Designing a minibinder for a Bradyrhizobium DUF7662 protein

The surface that the binder covers on its target, a DUF7662 domain-containing protein from Bradyrhizobium, is part helix and part loop. It offers aromatic side chains beside a serine and a lysine, followed by a stretch of loop that carries a glutamate and several small residues. The binder is a helical protein of 64 residues. All structures and binding outcomes here are computed, not measured.

Target sequence: MYVPLQQRLSTERGSVVRLTFAEIEQTLGRKLPASAHKFSAWWGNEASMKVGHTQAKAWMNAGFRAHASIKDRVVEFRRLD

Starting binder sequence: SYSVEELIRLAFSIMDGRDETESPDELIDIIFEFLDENSNLSKEDERELVRIIERLMKYIRENN

Predicted starting complex, target first:
Amino acid sequence: MYVPLQQRLSTERGSVVRLTFAEIEQTLGRKLPASAHKFSAWWGNEASMKVGHTQAKAWMNAGFRAHASIKDRVVEFRRLD
Amino acid sequence: SYSVEELIRLAFSIMDGRDETESPDELIDIIFEFLDENSNLSKEDERELVRIIERLMKYIRENN
């Protein structure tokens, strides 16, 4: 469950929130899965979120889209207009 | 448990409207979990599964 990330992003006031993978793991209290570290697709922003792809629900329900860099190990969360 | 081939076939079955037992969102999660559990896949199989995920995401976008 990625609720702690959703909660953190929901309290942000800026239009851009930049978090490293390590900062995201600290927020979650657990490590991200191997797929999150390896594939930018894991950070995809698909809107049809009934059951699956629960990580995207965390940032999209908080009003953000994720833009990940696997190379730099960072995610830039940009607020939806 | 699924094989690479089964995951690919299931994905196309869902996108063709022939399978209603799994949603494309759920299959995306299953494929990521499979990738996490199977670190020794060939690069070709890994790339193919990532492409299937991307197709499923496009399908969701186009059918919402």

In the starting model, the binder's second helix sets D25, E26 and D29 against target loop residues V51 to H53. Farther along, binder F32 rests on target S35, A41 and W42, binder L35 meets target F39, and binder D36 hydrogen-bonds to target S35. From the third helix, binder E46 and V50 reach the patch formed by target K38 and F39, while binder M57, I60 and R61 gather around target E46. Take care, since each chain has an E46. Every mutant is made from the running best, initially this starting design.

Under D25->E, predicted binding to the target is essentially unaffected. The longer acid in the binder's second helix still lies against target G52 and adds a hydrogen bond to target S48. An exposed hydrogen bond competes with water, which may be why this one brings no clear gain. The starting design stays.

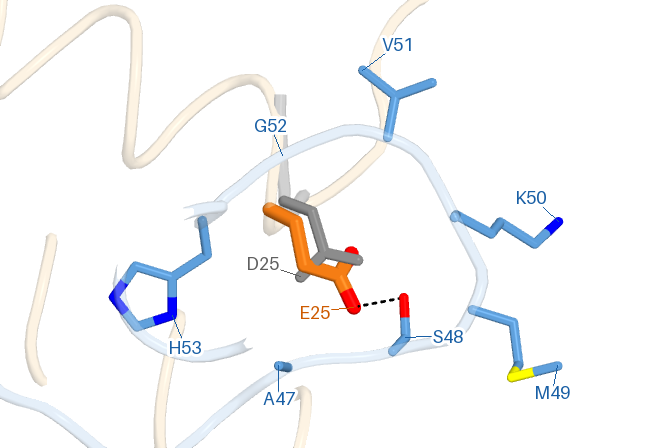
Binder D25->E near target S48, V51 and G52, with the old side chain in gray, the new one in orange and target residues in blue. Each close-up shows one of several predicted models, with close polar atoms joined by dashes; the text goes by what most predictions agree on, which may be fewer bonds.

The modelled interaction made by the D36->S mutant loses a great deal of strength against the running best. Binder D36, in the second helix, hydrogen-bonds to the backbone and side chain of target S35, whereas with serine the binder cannot be placed reliably. Serine is shorter and uncharged, so it probably cannot supply the same anchor. Aspartate is retained.

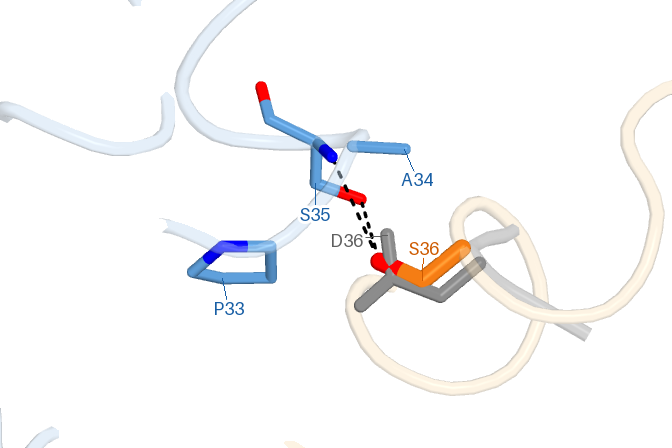
Binder D36->S beside target P33, A34 and S35.

Predicted engagement of the target by the E46->K mutant wanes sharply. Binder E46, in the third helix, forms a salt bridge with target K38 and leans on target F39. With lysine, no trustworthy arrangement of the complex emerges, plausibly because a positive charge now faces another. The replacement is dropped.

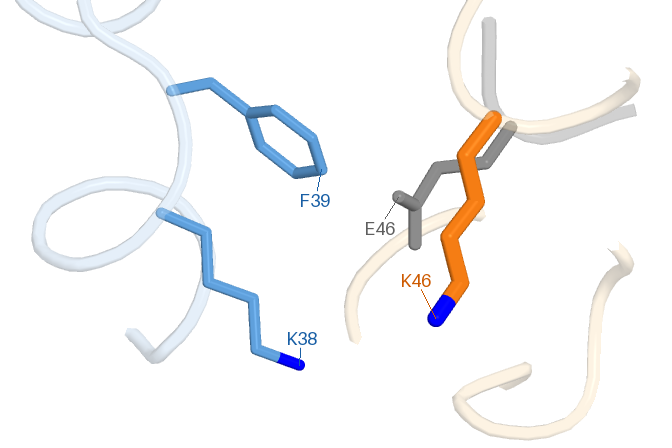
Binder E46->K with target K38 and F39.

Following E46->F, the target is expected to be bound far worse than by the running best. An aromatic ring could in principle suit target F39, but it cannot replace the salt bridge to target K38, and the binder's placement again becomes uncertain. This suggests that losing the acid is costly even without charge reversal. Glutamate stays.

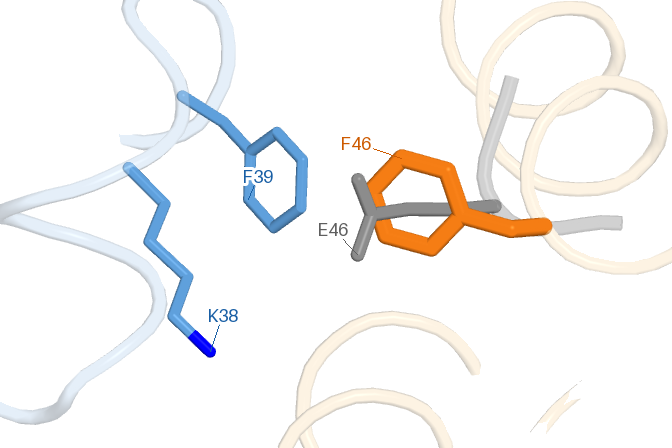
Binder E46->F with target K38 and F39.

Once M57->Q is introduced, the design is predicted to become a much tighter binder. Methionine in the binder's third helix rests against target G44 and E46, while glutamine hydrogen-bonds to the backbone of target A41. The side chains are similar in length, but an amide probably suits this polar setting better, satisfying a backbone group that methionine cannot. This mutant becomes the running best.

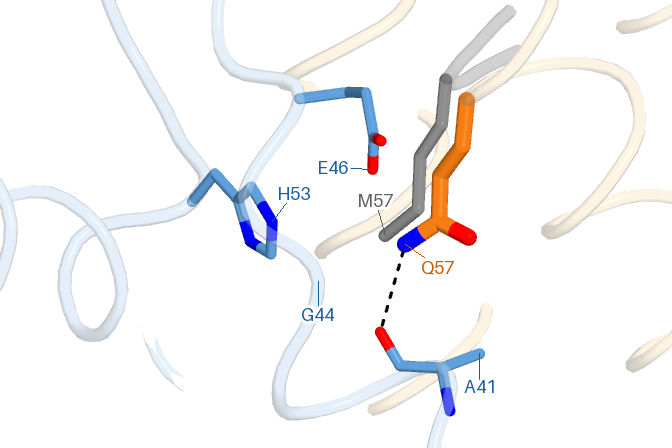
Binder M57->Q among target A41, G44, E46 and H53.

For the D25->R mutant, computed binding is weaker than that of the running best. In the design carrying Q57, binder D25 now contacts target A47 and S48, hydrogen-bonding to the serine's backbone and side chain. Arginine trades these for contact with target M49. Binder D29 also loses its hydrogen bond to the target H53 backbone, and binder R61 its packing against target E46. The long, positive side chain seems a poor match for this loop and is not kept.

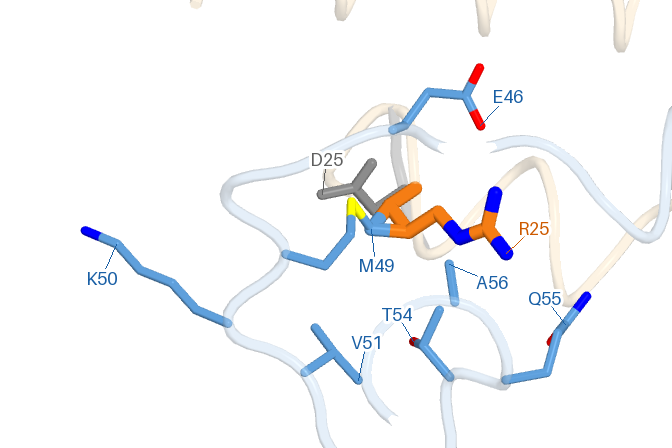
Binder D25->R near target M49, K50 and V51.

Under V50->I, modelled binding is about the same. Both side chains touch target F39 from the binder's third helix, but with isoleucine, binder L35 loses contact with that ring. The extra methyl group may simply redistribute packing between neighbours. Valine remains.

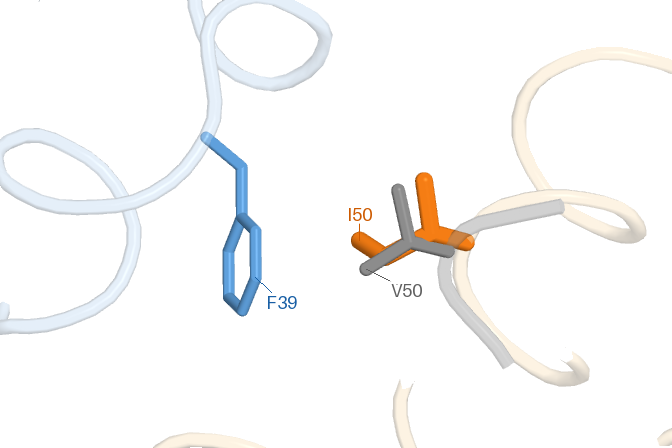
Binder V50->I beside target F39.

The interaction made by the L35->H mutant is predicted to lose much of its strength against the running best. Leucine in the binder's second helix touches target F39, while histidine also reaches target A34 and K38, and the binder shifts. Binder F32 and L49 gain contact with target F39, and binder E46 with target K38, but binder D25 loses target A47 and its hydrogen bonds to target S48. New contacts need not help, and a polar ring may fit this greasy spot poorly. Leucine stays.

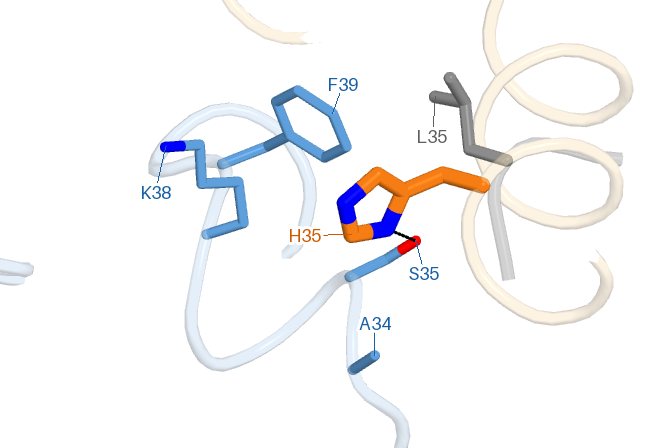
Binder L35->H among target A34, S35, K38 and F39.

Computed engagement of the target by the N64->H mutant persists roughly unchanged. The binder's last residue only grazes target S48 as asparagine and settles against it as histidine. A chain end is often mobile, so the contact may be worth little. The replacement is not carried forward.

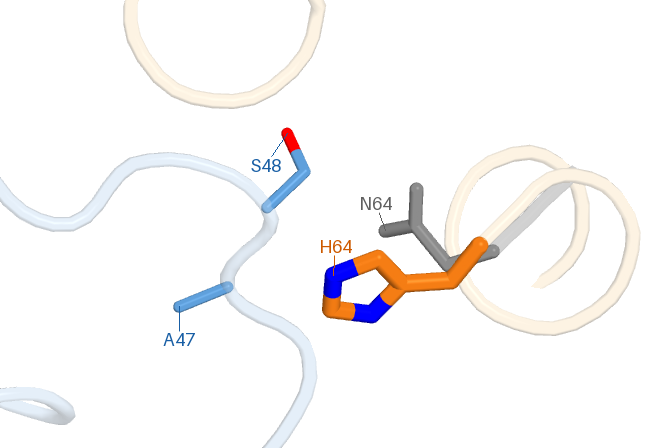
Binder N64->H near target A47 and S48.

Following E46->L, the target is predicted to be held far more weakly than by the running best. Leucine gives up the salt bridge to target K38 and the contact with target F39, finding no lasting partner in return. Alongside the lysine and phenylalanine results, this points to a need for the negative charge, and binder E46 is kept.

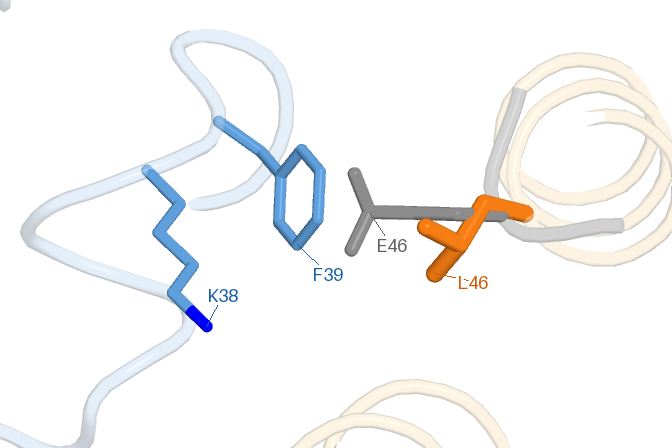
Binder E46->L with target K38 and F39.

Once N64->Y is introduced, the design is expected to be neither a tighter nor a weaker binder. Tyrosine exchanges a glancing contact with target S48 for packing against target V51. Binder D25 gives up target A47 and its hydrogen bonds to target S48, instead touching target V51 and bonding to the target G52 backbone, while binder I28 meets target H53. These gains and losses appear to cancel, and asparagine remains.

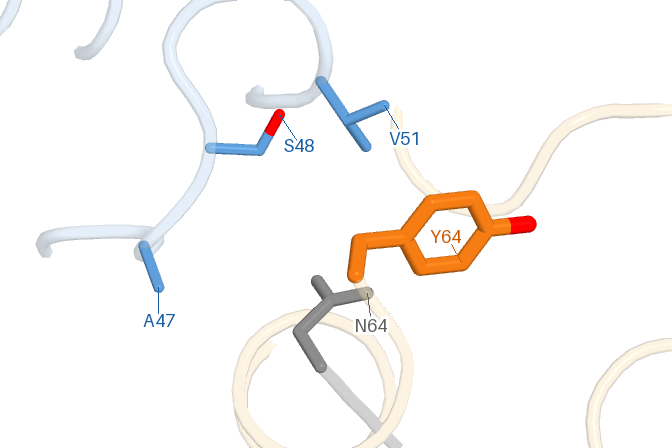
Binder N64->Y near target A47, S48 and V51.

In the case of D36->N, predicted binding is far weaker than that of the running best. Asparagine preserves the hydrogen bonds to the backbone and side chain of target S35, so the local contacts do not explain the drop. A neutral amide may accept those bonds less strongly than a carboxylate. Binder D25 also loses its packing against target A47 and S48 and its bond to the latter's backbone. The mutant is set aside.

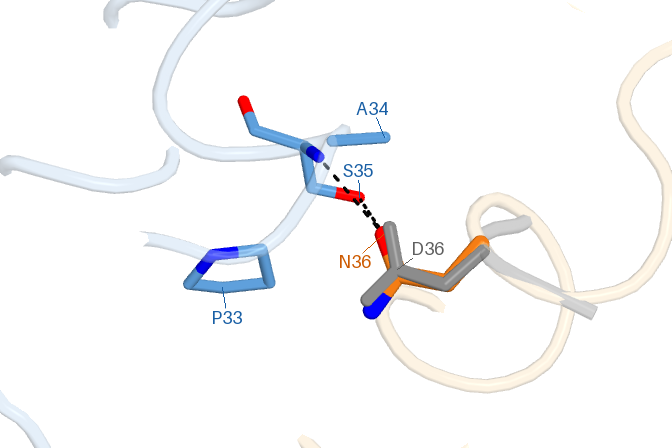
Binder D36->N beside target P33, A34 and S35.

Under L35->V, computed binding to the target is worse. Valine still touches target F39, but binder D25 loses target A47, and binder D29 loses its bond to the target H53 backbone. Valine is shorter than leucine and less at home in a helix, which may change how the second helix sits. Leucine is retained.

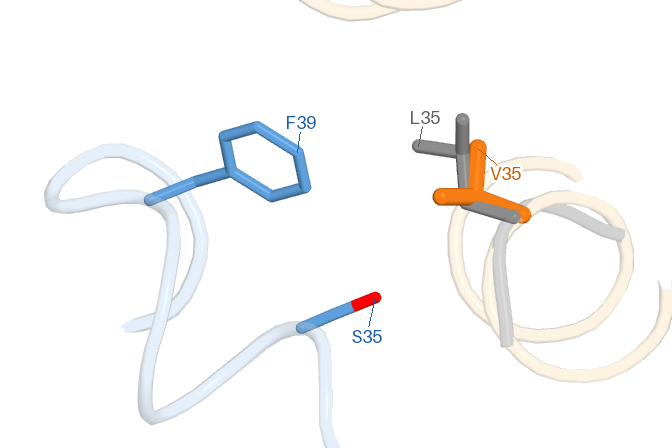
Binder L35->V with target S35 and F39.

The modelled interaction made by the D36->W mutant weakens greatly against the running best. Tryptophan puts a bulky, neutral ring where aspartate bonds to target S35, and no dependable binding position is found. Like serine and asparagine, it removes the charge, and it may add crowding. Aspartate stays.

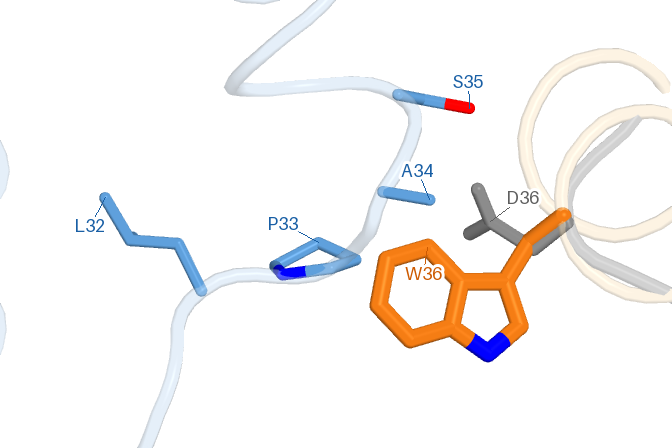
Binder D36->W, laid onto the earlier design's pose, beside target L32, P33, A34 and S35.

Predicted engagement of the target by the D25->E mutant, now made alongside Q57, intensifies. Aspartate touches target A47 and S48 and hydrogen-bonds to the serine, whereas glutamate keeps only the packing against target S48. The contacts do not account for the gain. The same replacement is neutral in the starting design, so its value apparently depends on binder Q57. This mutant becomes the running best.

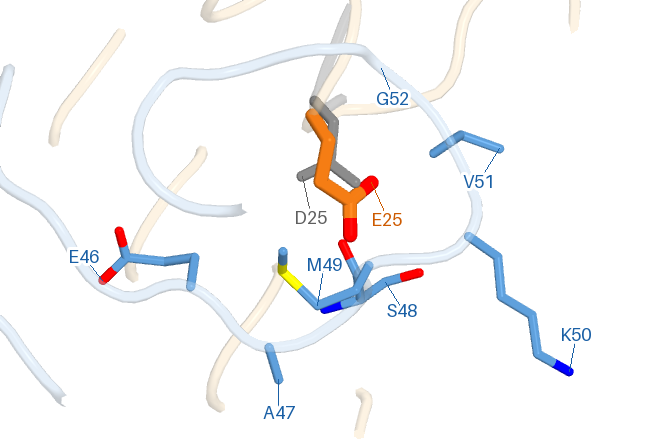
Binder D25->E along the target loop from E46 to G52.

Following Q57->H, the target is expected to be bound much less well than by the running best. Histidine keeps glutamine's bond to the target A41 backbone and its contact with target E46, adding a hydrogen bond to that glutamate and contact with target G44. Elsewhere, binder S23 gains target K50 and a bond to the target V51 backbone, binder E25 swaps packing for a hydrogen bond at target S48, and binder D29 loses target T54. Nothing here clearly explains so large a drop, though a rigid ring may fit less comfortably than a flexible amide. Glutamine is kept.

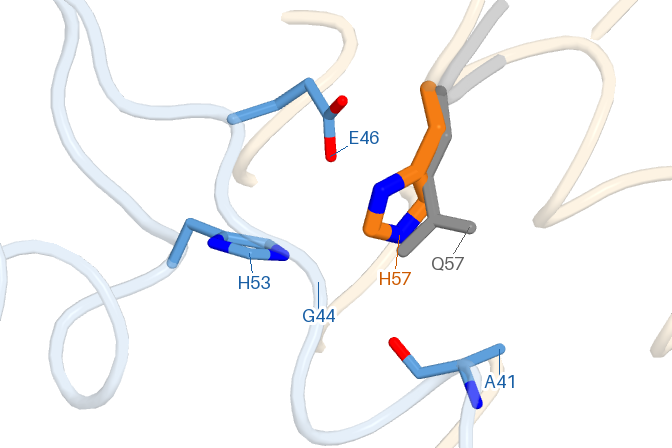
Binder Q57->H among target A41, G44, E46 and H53.

Once S23->I is introduced, the modelled binder grips neither more tightly nor more loosely. Serine, in a binder loop, only brushes target V51, and isoleucine makes no consistent contact with the target. A hydrophobic side chain presumably offers little without a surface to cover, and serine remains.

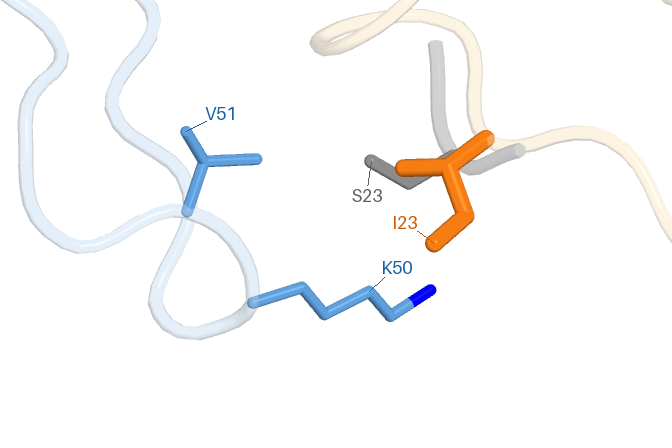
Binder S23->I near target K50 and V51.

When L35->H is assessed alongside E25 and Q57, its predicted binding is far weaker than that of the running best. Histidine again extends beyond target F39 to A34 and K38, and now hydrogen-bonds to target S35. Binder Q57 gains packing against target A41, but binder D29 loses target T54, binder E46 loses target F39, and the salt bridge from binder R61 to target E46 breaks. In both backgrounds, histidine seems to be accommodated at the expense of contacts elsewhere. It is not kept.

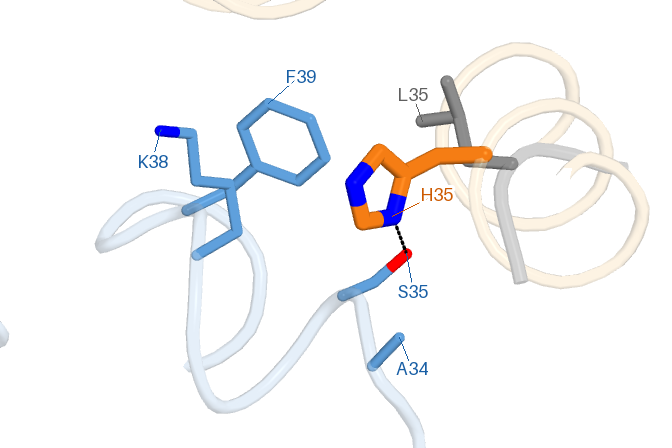
Binder L35->H with target A34, S35, K38 and F39.

The best design overall carries D25->E/M57->Q. It is predicted to bind far better than the starting design, and its interface is modelled with confidence.

Final binder sequence: SYSVEELIRLAFSIMDGRDETESPEELIDIIFEFLDENSNLSKEDERELVRIIERLQKYIRENN

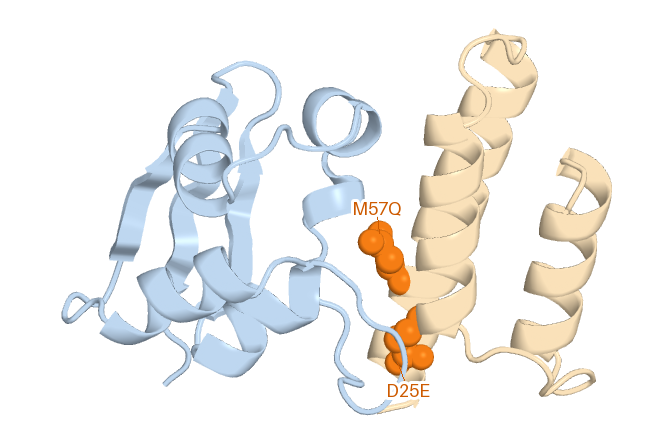
The whole final complex, with the target in pale blue, the binder in pale orange and the changed binder side chains, E25 and Q57, as orange spheres.

For this target, the predictions favor acidic anchors at binder D36, facing target S35, and binder E46, paired with target K38. Every replacement tried at either position removes the negative charge and is very costly, even the close mimic asparagine at position 36. At binder position 57, they strongly favor glutamine, a flexible polar side chain that reaches the target A41 backbone, over methionine or histidine. With that glutamine present, binder position 25 does best with glutamate beside target S48, and arginine is to be avoided there.

Around target F39, the predictions favor aliphatic packing, with leucine at binder position 35 rather than valine or, especially, histidine, and either valine or isoleucine at position 50. The final interface also includes binder F32 against target S35, A41 and W42, binder I60 and R61 at target E46, and binder E26 and D29 on target V51 and T54, although no mutant tests these positions. Larger side chains at the peripheral binder positions 23 and 64 bring no predicted benefit, so preserving the acidic anchors, Q57 and L35 takes priority over adding contacts at the rim.